A tyrosine on one of the target's strands is the landmark of this site, with the starting nanobody's CDR3 loop gathered around it and reaching across to a nearby helix. The target is a rhodanese-like domain-containing protein from Paenibacillus.

Target sequence: MFIWMIILAAIFLSQLRNQWPVKGLQYISAIELRKMKNSTTLKIIDVRDASDFYEDHCTDAINIYVGRLPFVWSNHIRDGDTIVLLGTDHRSINKSARILNKKAGIKSIYAAFYQNINDPKINKRIICS

Starting nanobody (VHH): EVQLVESGGGLVQPGGSLRLSCAASGRSLSDYHMAWFRQAPGQEREFVAGIGWNGRRTLYADSVRGRFTNSRDNSKNTLYLQMNSLRAEDTAVYYCAALRADGMLANLILGYADYWGQGTLVTVSS

All structures and binding outcomes here are computed, not measured. Numbering runs sequentially along each chain, without an antibody scheme. Each variant is compared with the template, meaning the best design so far, and every swap is in the binder's CDR3.

## Variant 1: Y112K

Binder Tyr112 starts out hydrogen-bonded to Glu32 on the target's helix. Swapping it for lysine is predicted to boost binding greatly. Lys112 forms a salt bridge with the same glutamate, so the gain probably comes from pairing opposite charges. This variant becomes the template.

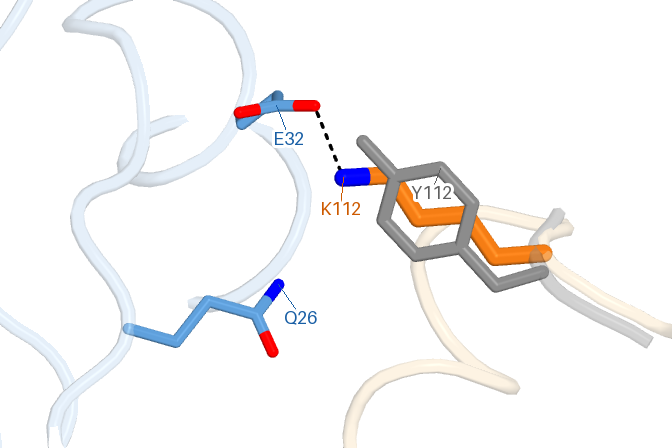
Y112K beside target Gln26 and Glu32, with the old side chain in gray, the new one in orange and target residues in blue. Throughout, dashed lines are the polar contacts of just the one model drawn; some don't hold up in repeat predictions, and the text doesn't count them.

## Variant 2: M104Y/N107H

Binder Met104 lies against target Gln26, Ser108, Ile109 and Tyr110. Binder Asn107 hydrogen-bonds to Gln26 and Tyr110, including a backbone bond with the latter. The predicted effect is strongly negative, and no reliable binding pose emerges. Histidine may be unable to reproduce the amide's bonding geometry, but either swap could contribute.

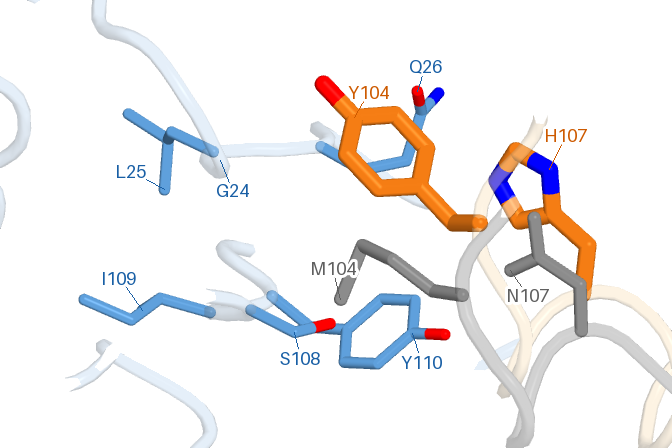
M104Y/N107H with target residues including Gln26, Ser108 and Tyr110.

## Variant 3: M104Y/K112T

This pair replaces binder Met104, which rests on the patch around target Tyr110, and Lys112, the partner of target Glu32. It is predicted to destabilize the complex severely, leaving the nanobody's placement uncertain. Short, neutral threonine cannot make the salt bridge, a plausible cost on top of any from the tyrosine.

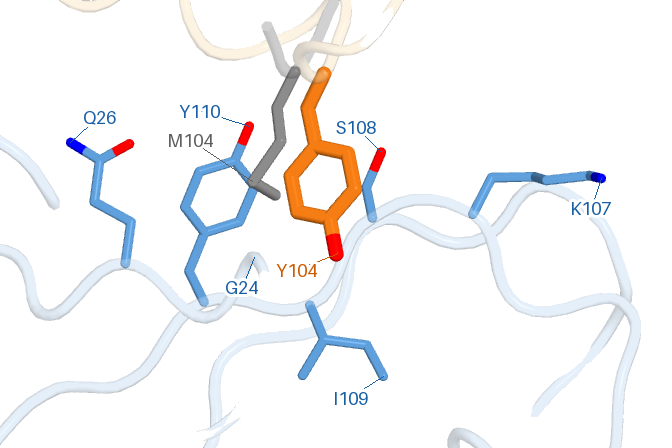
The M104Y swap near target Gln26, Ser108, Ile109 and Tyr110.

## Variant 4: A106N/N107F

Binder Ala106 touches target Tyr110, while Asn107 bonds to both that tyrosine and Gln26. Predicted binding falls sharply with these swaps, and there is no dependable pose to inspect. Phenylalanine has no side-chain donor or acceptor, and asparagine may crowd position 106, though their effects can't be separated.

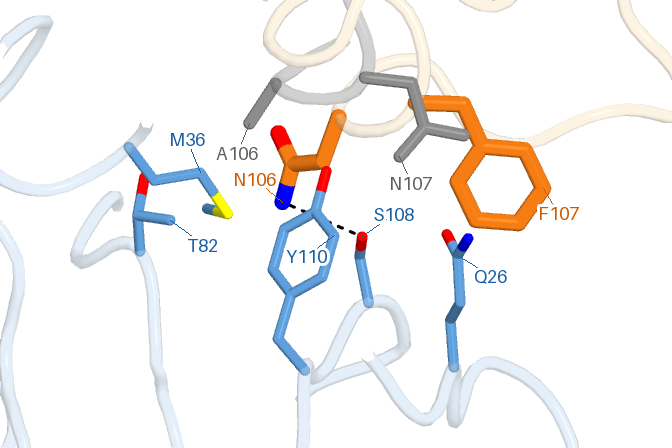
A106N/N107F with target Gln26, Thr82 and Tyr110 among the residues drawn.

## Variant 5: A106E/L110N

Here the binder gives up Ala106, next to target Tyr110, and its own Leu110, which leans on Glu32, Lys35 and Met36 of the target's helix. The result is a large negative predicted effect, with no well-defined complex. Both swaps put polar groups where nonpolar ones sat, and stripping water from them may cost more than the site repays.

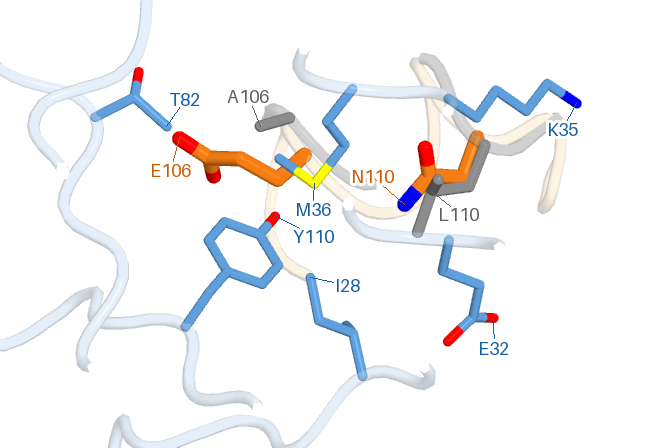
A106E/L110N laid onto the template's pose, near target Glu32, Met36, Thr82 and Tyr110.

## Variant 6: M104Y

Now binder Met104 alone is replaced, where it contacts target Gln26, Ser108, Ile109 and Tyr110. The swap is predicted to diminish binding. Tyr104 still meets Ser108 and Tyr110 and adds a hydrogen bond to the backbone of target Gly24, but it loses Gln26 and Ile109. Flexible methionine seems to follow the surface better in this template. The loss is milder than in variants 2 and 3, suggesting that N107H and K112T each did additional harm.

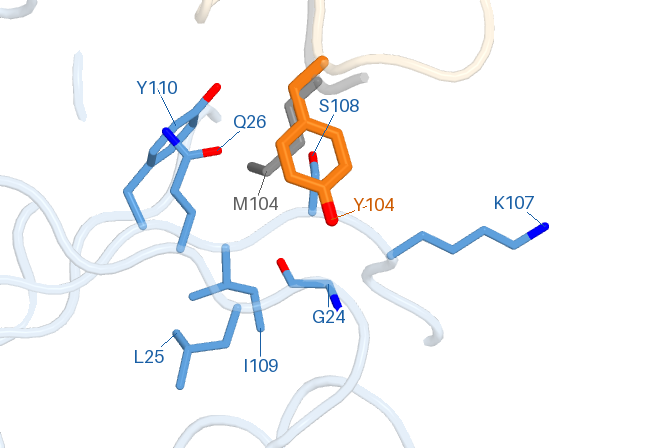
M104Y alongside target Gly24, Gln26, Ser108, Ile109 and Tyr110.

## Variant 7: L110G

Glycine removes the side chain that binder Leu110 sets against target Glu32, Lys35 and Met36. This is predicted to destabilize the complex badly, and no convincing pose remains. The leucine probably supplies important hydrophobic contact with the methionine and the carbon stems of the charged residues.

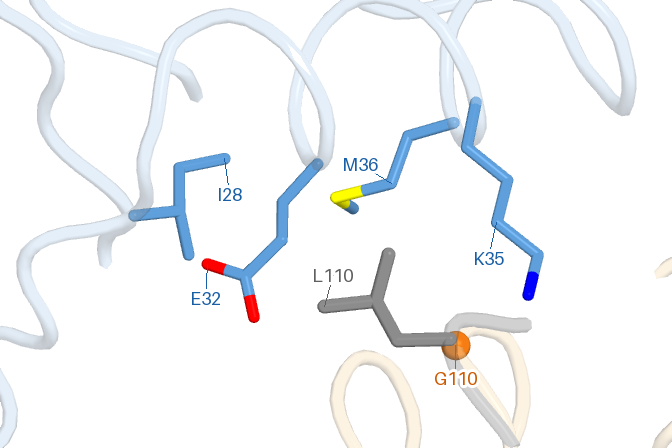
L110G overlaid on the template's pose, facing target Ile28, Glu32, Lys35 and Met36.

## Variant 8: L110T

The same helix-facing leucine becomes threonine. Once more the predicted effect is heavily negative, with the binding mode unresolved. Threonine is shorter, branched near the backbone and partly polar. Taken with the glycine result, this suggests that the position needs leucine's nonpolar reach.

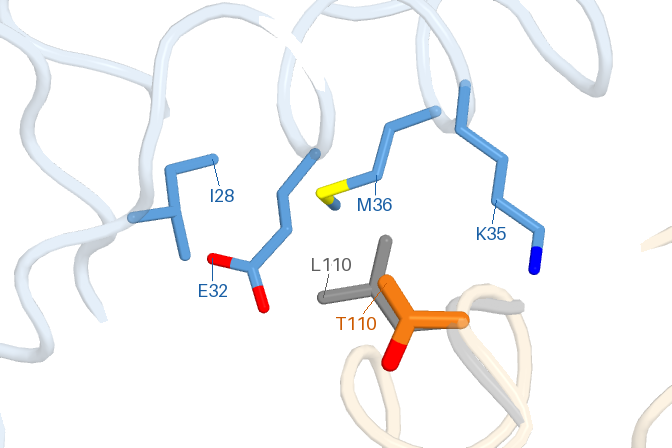
L110T placed on the template's pose, with target Ile28, Glu32, Lys35 and Met36.

## Variant 9: A106F/N107M

Larger hydrophobic residues replace binder Ala106, which abuts target Tyr110, and Asn107, the hydrogen-bond partner of Gln26 and Tyr110. Together they are predicted to diminish binding drastically. The nanobody cannot be placed with confidence, so lost hydrogen bonds at 107 and crowding at 106 are only possible explanations.

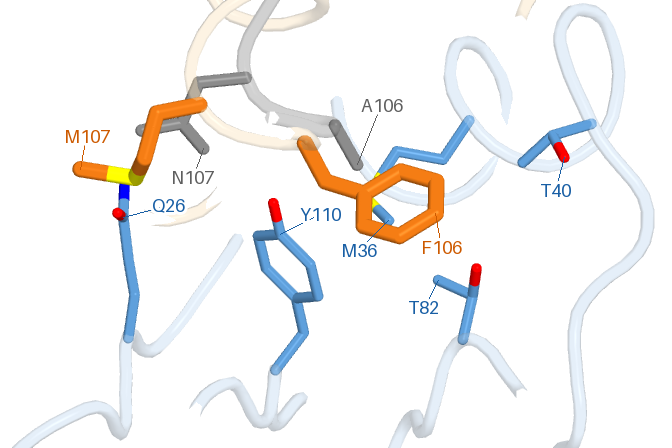
A106F/N107M amid target Gln26, Met36, Thr40, Thr82 and Tyr110.

## Variant 10: I109T

In the template, binder Ile109 sits against target Met36. Threonine keeps its branching but is smaller and carries a hydroxyl. The modelled complex is far less stable and has no trustworthy pose. Like the neighboring leucine, this residue appears to provide a hydrophobic surface for the target's helix.

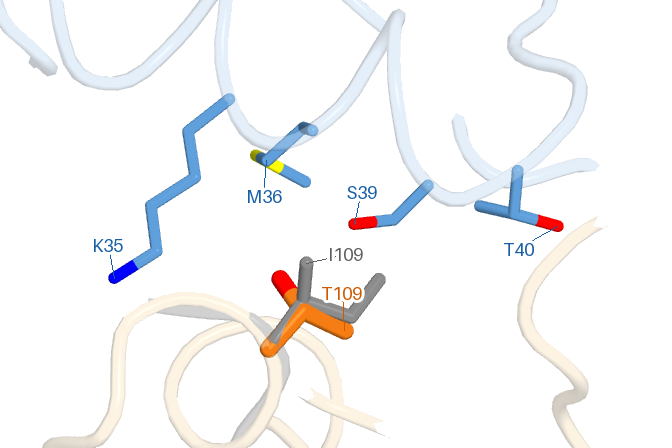
I109T superimposed on the template's pose, by target Lys35, Met36, Ser39 and Thr40.

## Variant 11: N107G

This swap changes only binder Asn107, with its hydrogen bonds to target Gln26 and Tyr110. A steep drop in binding is predicted, and no clear pose survives. Glycine can still make backbone bonds, so the loss likely reflects the missing side-chain amide, a floppier loop, or both.

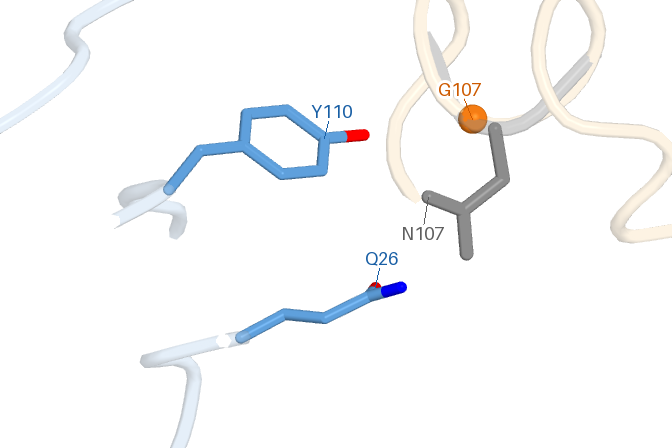
N107G next to target Gln26 and Tyr110.

## Variant 12: A101K/A106P

Binder Ala101 makes no consistent contact with the target, whereas Ala106 touches target Tyr110. The pair is predicted to stabilize the complex, and both swaps join Y112K in the template.

The contacts don't explain the gain. Lys101 finds no steady partner, Pro106 touches the same tyrosine, and binder Arg57 in CDR2 loses a hydrogen bond to the backbone of target Gly80. Proline may hold the loop in its binding shape, but neither swap is tested alone.

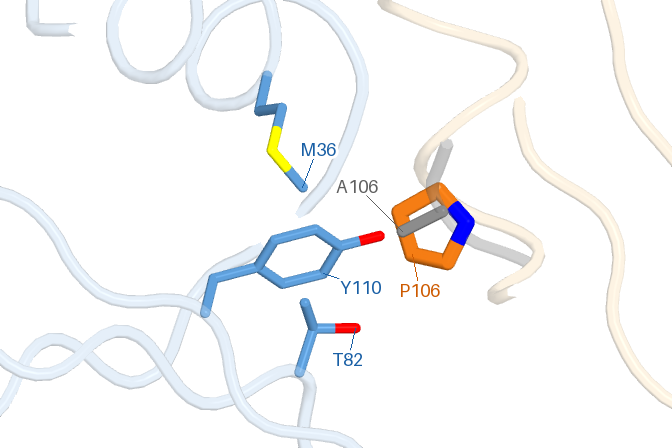
The A106P swap with target Met36, Thr82 and Tyr110.

## Variant 13: M104Y

In the updated template, binder Met104 contacts target Ser108, Ile109 and Tyr110. This time the predicted effect of tyrosine is positive, and it is carried forward.

Tyr104 rests on Ser108 and Tyr110, and binder Pro106 now also reaches target Thr82. Binder Lys112 trades its Glu32 salt bridge for a hydrogen bond to target Gln26, so that charge pair seems dispensable here. Only A101K/A106P distinguishes this design from variant 6, which suggests that the altered loop accommodates the ring differently.

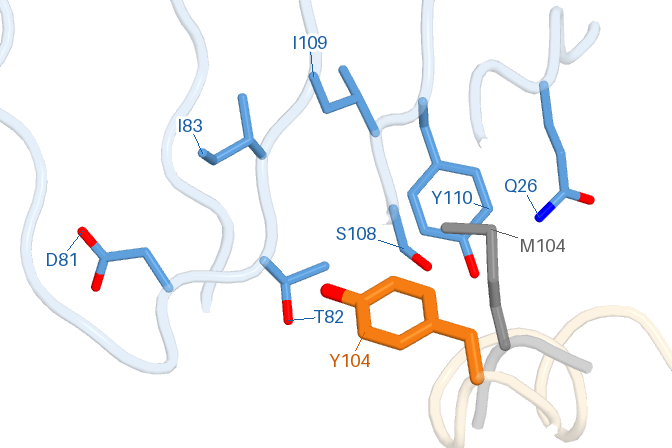
M104Y with target residues including Gln26, Thr82, Ser108 and Tyr110.

## Variant 14: I109G

Binder Ile109, now nestled among target Lys35, Met36, Ser39 and Thr40, is cut back to glycine. That is predicted to diminish binding severely, leaving no settled pose. As with threonine, the likely cause is lost nonpolar bulk against the helix.

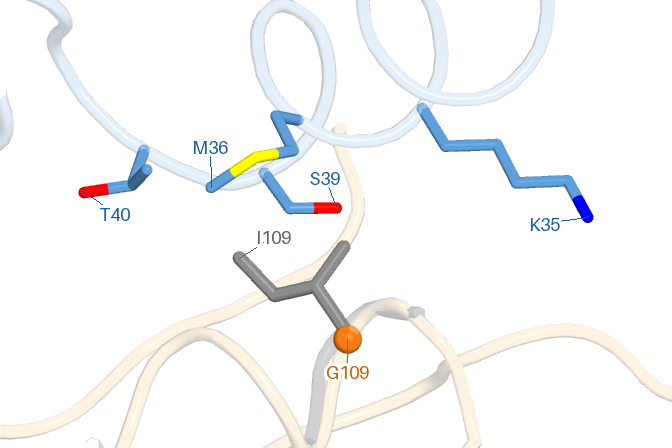
I109G mapped onto the template's pose, beside target Lys35, Met36, Ser39 and Thr40.

## Variant 15: P106R

Arginine replaces binder Pro106, which fits against target Thr82 and Tyr110. The swap is predicted to destabilize the complex greatly, and the bound arrangement becomes uncertain. A long, charged side chain probably fits poorly where compact alanine and proline are accepted, and proline's backbone restraint is lost too.

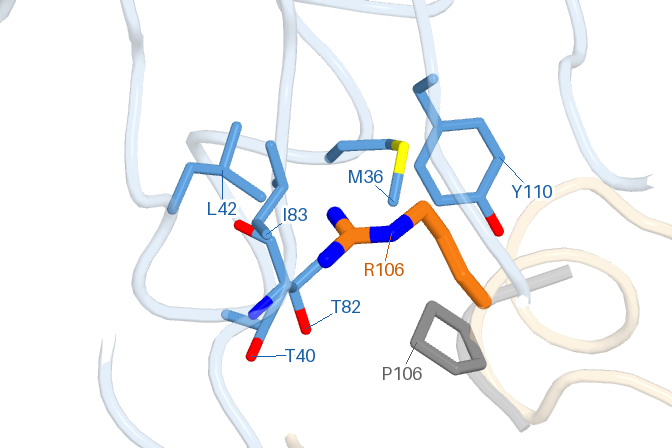
P106R near target Met36, Thr40, Thr82 and Tyr110.

## What the predictions favor

The best design overall is variant 13, carrying A101K/M104Y/A106P/Y112K, and it is predicted to bind far better than the starting nanobody. Its interface is modelled with confidence. Outside CDR3, binder Arg57 hydrogen-bonds to target Thr40 and Thr82, framework Phe47 touches target Ser39, and framework Asp62 shares a backbone hydrogen bond with target Asn38.

Final sequence: EVQLVESGGGLVQPGGSLRLSCAASGRSLSDYHMAWFRQAPGQEREFVAGIGWNGRRTLYADSVRGRFTNSRDNSKNTLYLQMNSLRAEDTAVYYCAALRKDGYLPNLILGKADYWGQGTLVTVSS

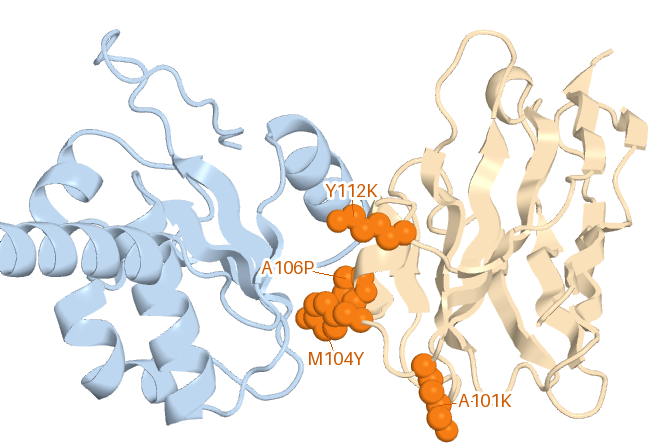
The whole final complex, with the target in pale blue, the binder in pale orange and side chains that differ from the start as orange spheres.

The predictions favor a CDR3 that engages both the target's helix and the strand surface around Tyr110. Against the helix, keep the large aliphatic side chains of binder Ile109 and Leu110. Opposite target Gln26 and Tyr110, keep the amide of Asn107, preceded by compact alanine or proline at 106. At binder position 112, lysine is preferred and can reach either Glu32 or Gln26. Position 104 depends on context, with methionine favored in the Ala101/Ala106 loop and tyrosine once Lys101 and Pro106 are present.

Avoid small or polar residues at binder positions 109 and 110, and avoid replacing Asn107. Bulky or polar side chains at 106 also look unfavorable, although of those only arginine is tested on its own.